Client: The target is NosJ from Actinomycetes: MTSQRTTPRTPDGVPDLQEELAGLLQEDDPRRRLDSLETVVVLSYFARQAPGRTLPELPDAPRTIEGWVTWADQRSSAS

The starting nanobody, numbered sequentially along its chain, is: QVQLQESGGGLVQAGGSLRLSCAASGNIPFFSNYGWYRQAPGKEREFVAAIGGLGITFYADSVKGRFTISRDNAKNTVYLQMNSLKPEDTAVYYCASNNGKYWGQGTQVTVSS

In silico complex, binder last:
């Protein structure tokens, strides 16, 4: 019975943040450096997820999918 | 530390409707996905519905067309609208977030014939 607590998956699997960003950007390498358009796409994604919360400005925004995942995790821990 | 609190369970006649809510509190992350699961006595916990960060929904075959998951990101709340309820929907319903990282304590749904 303990195995059901290891996160039973749906038949289609619900994506985590890294998987959603990979799909959103069509990018499988979480370490590839994102350009400004790609970064705006991620900012828009988070604006929909967390309305009214402050997002980083472009110069301060993470430049990789991995960086965005870390950024999101750190902010949830800090708040 | 995200806390999830389910509400809206109860006793309902077959063919009836209920709406479950799951309110998230604590350190609310910029990213969340949510799922509803249920467990009937003597049975394994089973998937019911999920909603991704992009709002794409997923349903178990047994509930498609009858149940609807939705989310209100401004309120950090997810809902499960359950219509055309059947006695086999009787279970404790659990909310989970971030692929099962956080779980609520469950709310009982009982559908009488």
């Amino acid at each position: 019975m303990t195995s059901q607590r290891t996160t039973p998956r749906t038949p289609d699997g619900v994506p985590d943040l890294q998987e959603e960003l990979a799909g959103l950007l069509q990018e499988d390498d979480p370490r590839r450096r994102l350009d400004s358009l790609e970064t705006v796409v991620v900012l828009s994604y988070f604006a929909r997820q967390a309305p009214g919360r402050t997002l980083p400005e472009l110069p301060d925004a993470p430049r990789t999918i991995e960086g965005w995942v870390t950024w999101a995790d750190q902010r949830s821990s800090a708040s | 530390q995200v806390q999830l609190q389910e509400s809206g369970g109860g006793l309902v006649q077959a063919g009836g409707s209920l709406r479950l809510s799951c309110a998230a509190s604590g350190n609310i992350p910029f990213f969340s996905n949510y799922g509803w699961y249920r467990q009937a006595p003597g049975k394994e916990r089973e998937f019911v519905a999920a909603i991704g960060g992009l709002g794409i929904t997923f349903y178990a075959d047994s509930v498609k067309g009858r149940f609807t998951i939705s989310r209100d990101n401004a309120k950090n709340t997810v809902y499960l609208q359950m219509n055309s309820l059947k006695p086999e929907d009787t279970a404790v319903y659990y909310c989970a977030s971030n692929n099962g990282k956080y779980w609520g304590q469950g709310t009982q749904v009982t559908v009488s014939s």

Consultant: All structures and outcomes here are computed predictions, and none has been measured.

Client: The first step is F to K at binder position 31, in CDR1, where F31 rests against target D16, L17 and E20. What happens?

Consultant: A large predicted loss, with no reliable pose. Despite the acids nearby, lysine probably cannot replace the ring's hydrophobic contact with L17.

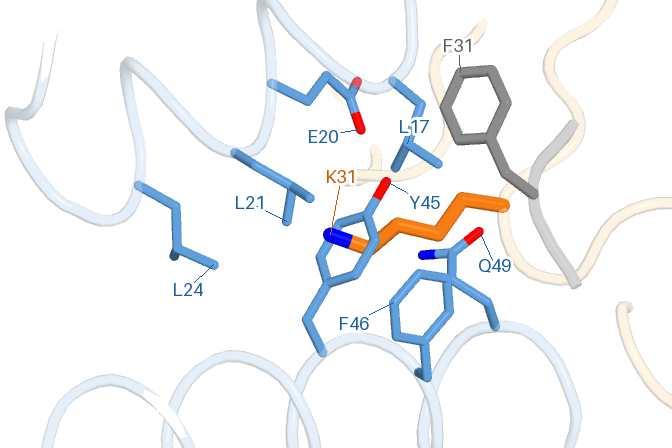
F to K at position 31, overlaid on the starting pose near target L17 and E20, with the old side chain gray, the new orange and target residues blue. Only one of the repeated predictions is pictured each time, with dashes for its possible hydrogen bonds; only those that persist from model to model count as bonds in the text.

Client: What about N to I at position 99, in CDR3? N99 hydrogen-bonds to the backbone of target V14.

Consultant: That is predicted to bind more weakly. I99 only grazes target T10. A branched hydrocarbon may be a poor match for this polar spot.

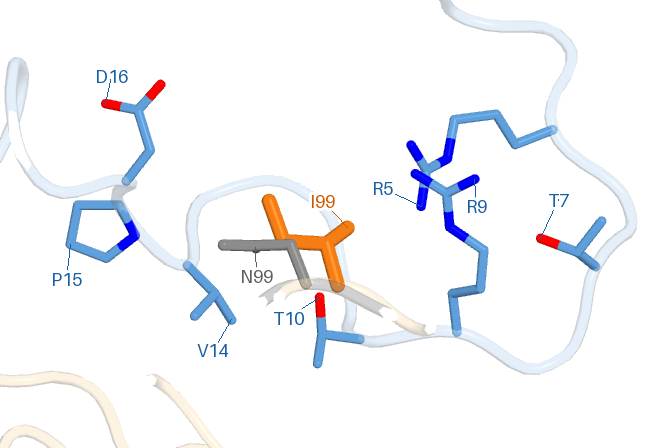
N to I at position 99, near target T10 and V14.

Client: Now F to W at position 30 and, in CDR2, G to R at 52, G to L at 53 and L to Y at 54. F30 sits among target F46, A50, R53, L55, W71 and R75. G52 skims target V14 and E20, the backbones of G53 and L54 bond to E20, and L54 meets target Y45.

Consultant: Far inferior by the score, and no dependable pose emerges. All four side chains grow, so crowding is plausible, but none can be singled out.

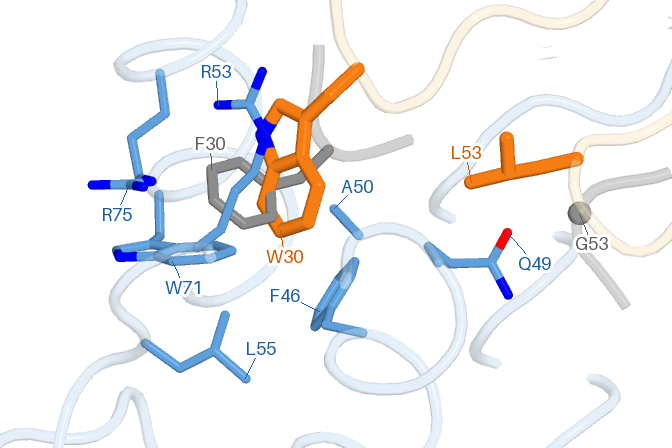
F to W at position 30 and G to L at 53, with target F46, Q49 and W71.

Client: Next come P to L at position 29, S to W at 32, A to F at 50 and G to N at 100. P29 touches target S76, S32 and A50 brush target Q49 and V14 respectively, and G100 has no steady partner.

Consultant: A predicted gain, and this becomes the template. The pose shifts. W32 lies against target L17, A72 and S76, and F50 covers target V14 and P15. L29 bonds to the backbone of target R75, and N100 to target T10, while F31 leaves target D16 and L17. Burying more nonpolar surface probably helps, though the substitutions share the credit.

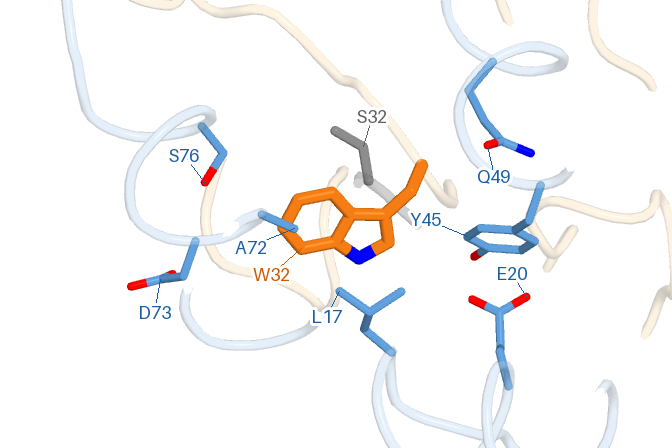
S to W at position 32, with target L17, A72 and S76.

Client: Suppose we take N to Y at position 27, L to Y at 29 and F to T at 31. N27 is just within reach of target A78 and S79, L29 holds target R75, and F31 now only grazes target Q49.

Consultant: Predicted binding is about the same, so the template stays. Y27 bonds to target A78 and Y29 to target R53 and S76, but binder I28 loses target S76 and S77. These changes may cancel out.

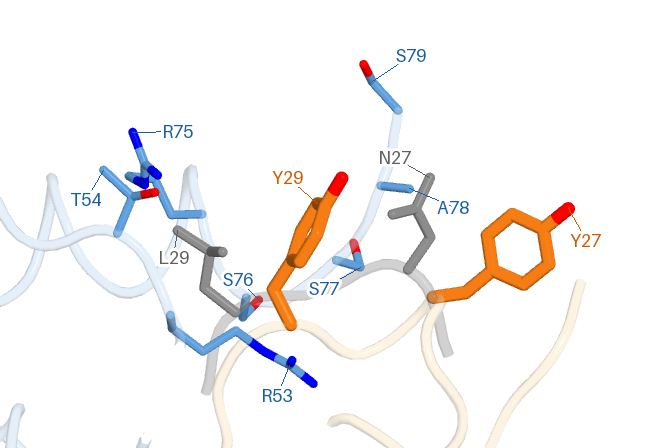
L to Y at position 29 and N to Y at 27, with target R53, S76 and A78.

Client: And G to S at position 52? The glycine hardly reaches target E20.

Consultant: It is predicted to bind more tightly and is carried forward. S52 hydrogen-bonds to E20, and the backbone of binder L54 does too, although binder I28 loses contacts. A small hydroxyl seems well sized to reach the carboxylate without disturbing the loop.

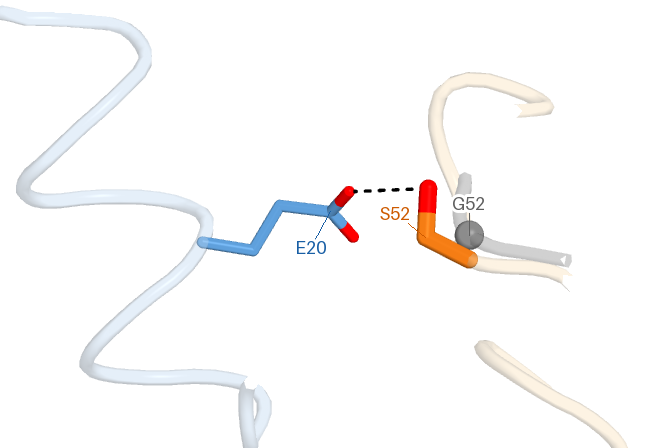
G to S at position 52, beside target E20.

Client: Try I to V at position 28, F to K at 31 and N to S at 99. I28 and F31 lightly touch target R75 and Q49 respectively. N99 bonds to the backbone of target P15 and leans on D16.

Consultant: The predicted loss is large, with no trustworthy pose. K31 is the suspect, given its earlier result alone, but this step does not isolate it.

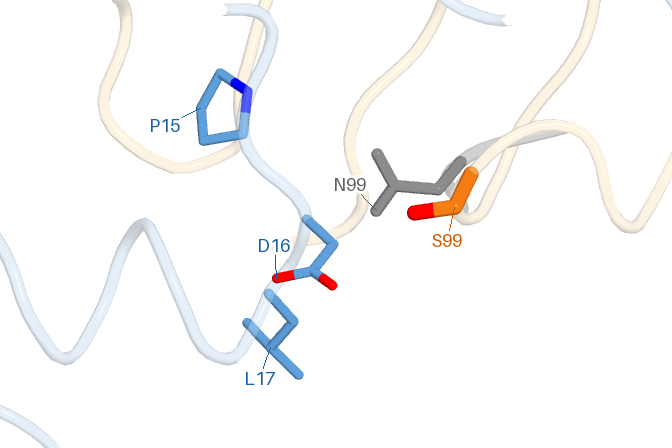
N to S at position 99, overlaid on the template's pose by target P15 and D16.

Client: How does L to W at position 54 fare? L54 nestles against target E20, L24 and Y45, and its backbone bonds to E20.

Consultant: It is predicted to bind far more weakly, and its placement is uncertain. The indole is probably too bulky for a space that accommodates leucine.

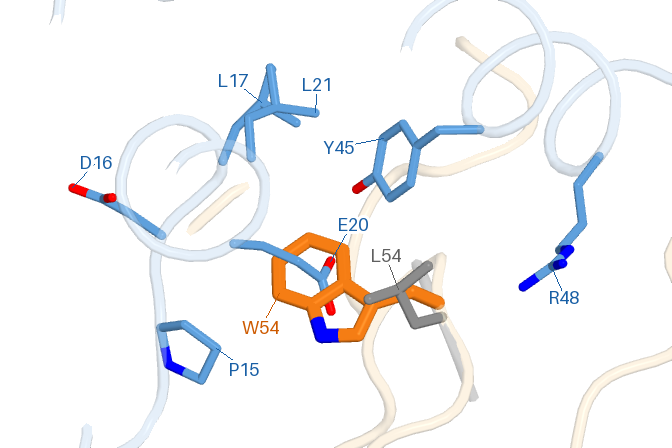
L to W at position 54, overlaid on the template's pose near target E20 and Y45.

Client: Consider N to D at position 27, S to R at 52 and G to N at 53. N27 skims target R75, S52 bonds to target E20, and the G53 backbone bonds to target E20 and Q49.

Consultant: A large predicted loss, without a credible pose. Arginine could pair with E20 in principle, but this turn may lack room for larger residues. The individual effects remain unknown.

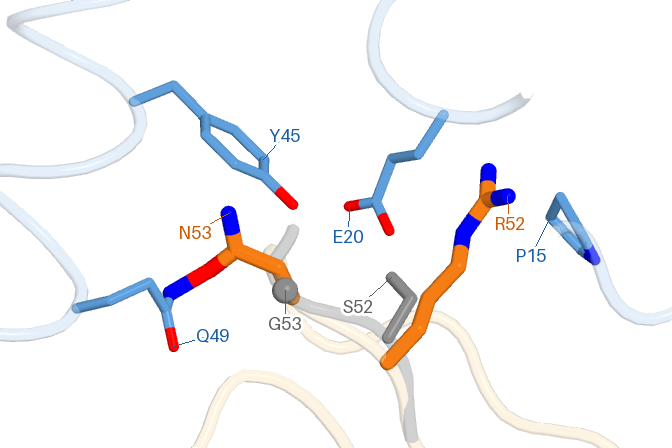
G to N at position 53 and S to R at 52, with target E20 and Q49.

Client: What of L to Y at position 29, F to I at 30 and S to N at 52? L29 touches target R53 and S76, F30 sits among target F46, A50, L55, W71 and A72, and S52 bonds to target E20.

Consultant: By the score it is far inferior, and the pose is unresolved. Y29 was tolerated in another combination, so suspicion falls on losing the F30 ring or the S52 hydroxyl.

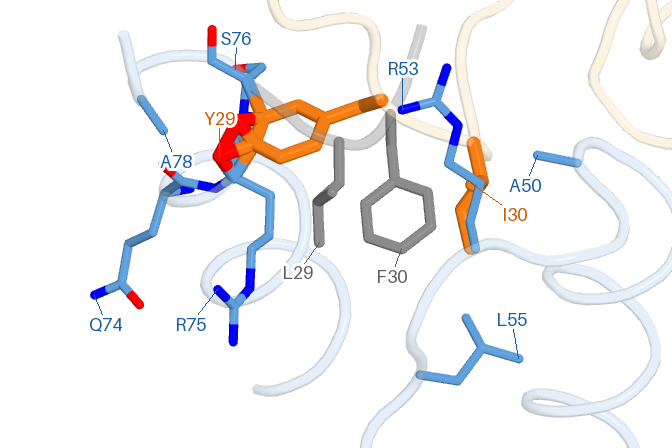
F to I at position 30 and L to Y at 29, with target A50, R53 and L55.

Client: Then F to L at position 31, where the ring makes only slight contact with target Q49?

Consultant: A predicted gain, giving a new template. L31 also just brushes Q49, while binder N27 gains a bond to the backbone of target S76. The leucine's own contacts do not explain the result.

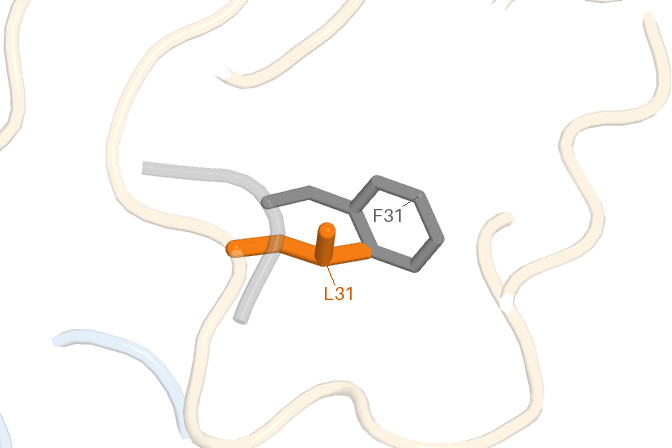
F to L at position 31, with no target residue close enough to draw.

Client: And F to K at position 58, in CDR2? F58 covers target V14 and P15.

Consultant: The prediction is essentially unchanged, and the template keeps F58. K58 still touches V14, presumably through its hydrocarbon stem, so a ring seems optional here.

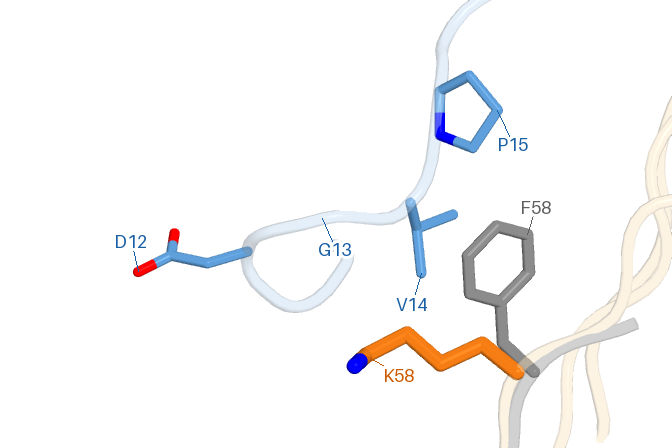
F to K at position 58, by target V14 and P15.

Client: What about L to F at position 29? L29 now lies against target A50, R53 and L55.

Consultant: It is level by the score, so L29 stays. F29 adds target A47, T54 and P56, while binder W32 loses target Q49. Touching more residues need not improve a design.

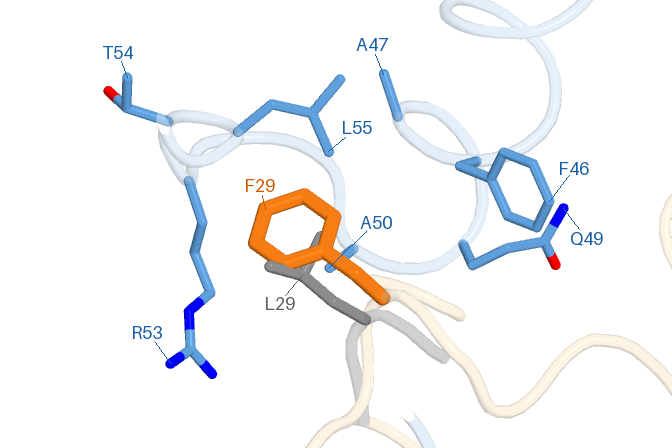
L to F at position 29, among target A47, A50, R53 and L55.

Client: Take F to L at position 30. The ring currently meets target P56, W71, R75 and S76.

Consultant: This is predicted to bind more weakly. L30 reaches target F46, W71, A72 and R75, but binder W32 and N27 lose contacts. Leucine probably fills this aromatic pocket less well than a flat ring.

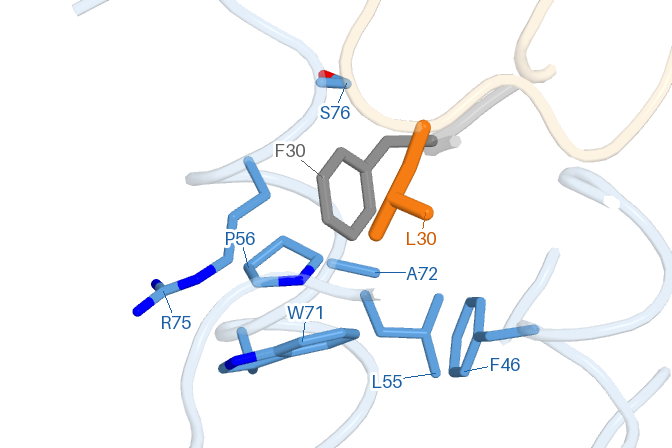
F to L at position 30, with target F46, W71 and R75.

Client: Now three reversions: L to F at position 31, W to S at 32 and N to G at 100. L31 grazes target Q49, W32 contacts target L17, Y45, F46, Q49 and A72, and N100 bonds to the backbone of target P8.

Consultant: The predicted loss is large. The pose shifts, with F31 moving onto target L17, Y45 and F46, S32 bonding through its backbone to Q49, and G100 finding no steady partner. F31 seems an incomplete substitute for W32, though the other reversions may also contribute.

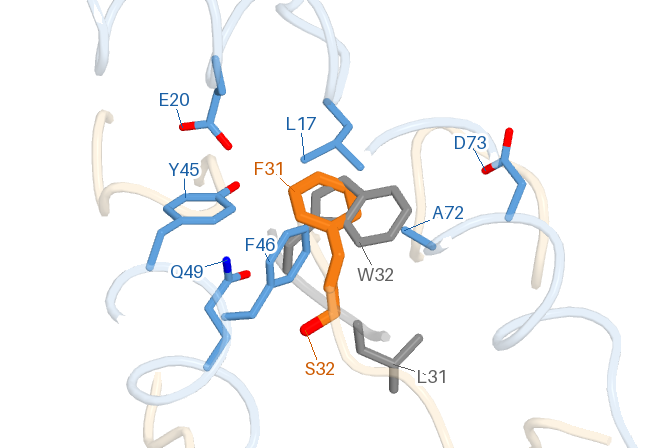
W to S at position 32 and L to F at 31, with target L17, Y45 and F46.

Client: How about F to Q at position 30, from the same seat against target P56, W71, R75 and S76?

Consultant: Inferior by the score. Q30 hydrogen-bonds to target Q49 and the backbone of target F46, while binder N27 loses its bonds to the target's tail. The new polar bonds apparently do not repay the lost aromatic packing.

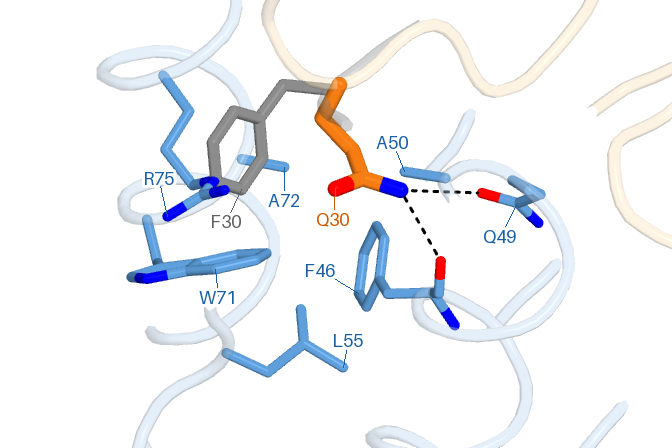
F to Q at position 30, with target F46, Q49 and W71.

Client: And I to V at position 28, F to K at 58 and N to S at 99? I28 touches target A50 and R53, F58 covers target V14 and P15, and N99 engages target P15 and D16.

Consultant: Together they are predicted to bind more tightly, and all are kept. V28 retains the same partners, K58 touches target P11 and V14, and S99 skims target T10 and D16. Binder L29 gains target A47 and binder F30 gains target F46, so CDR1 may seat better. K58 alone was neutral, and the cause is unclear. Tolerance of V28 and S99 here further implicates K31 in their earlier loss.

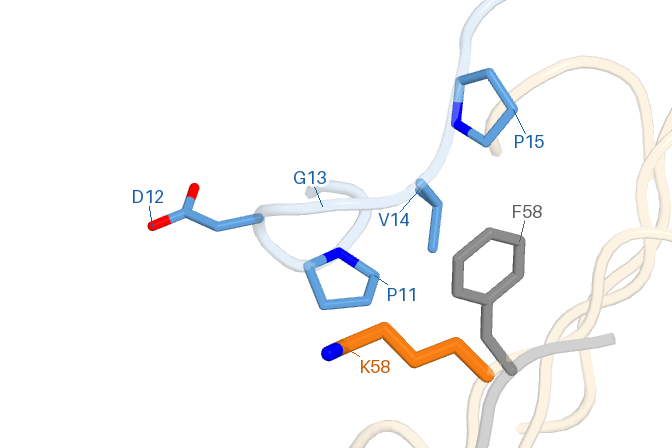
F to K at position 58, with target P11, V14 and P15.

Client: Which design is best overall?

Consultant: That one, far superior to the start by the score and with a confidently predicted interface: QVQLQESGGGLVQAGGSLRLSCAASGNVLFLWNYGWYRQAPGKEREFVAFISGLGITKYADSVKGRFTISRDNAKNTVYLQMNSLKPEDTAVYYCASNSNKYWGQGTQVTVSS

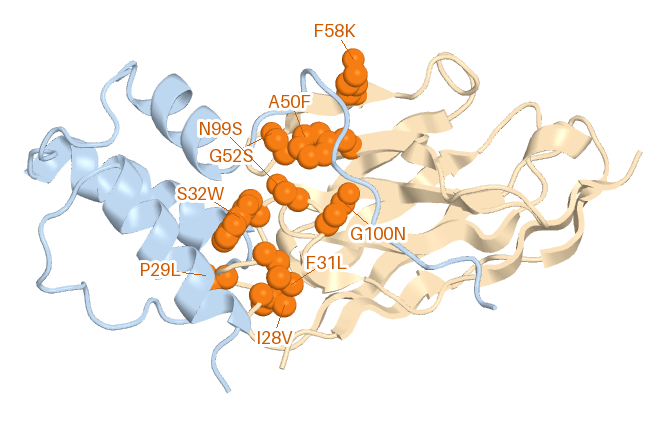
The final complex, target pale blue and binder pale orange, with side chains that differ from the start as orange spheres.

Client: So what does this target want from a binder?

Consultant: The predictions favor a hydrophobic CDR1 core: phenylalanine at binder position 30 against target F46 and W71, tryptophan at 32 against target L17, Y45 and A72, and leucine or phenylalanine at 29. Leucine is preferred at 31, despite little direct contact.

In CDR2 they favor a compact S52, G53 and L54 turn donating hydrogen bonds to target E20, with F50 over target V14 and P15. Around the edge, binder N27 and Y102 bond to the target's tail, N100 to target P8, and K101 forms a salt bridge with target D73. Support for W32, F50 and N100 comes only from combined substitutions, and Y102 and K101 were never varied.

The predictions disfavor lysine at 31, leucine or glutamine at 30, tryptophan at 54 and isoleucine at 99. Residues larger than serine at 52 or glycine at 53 also look risky, although they appear only in combinations.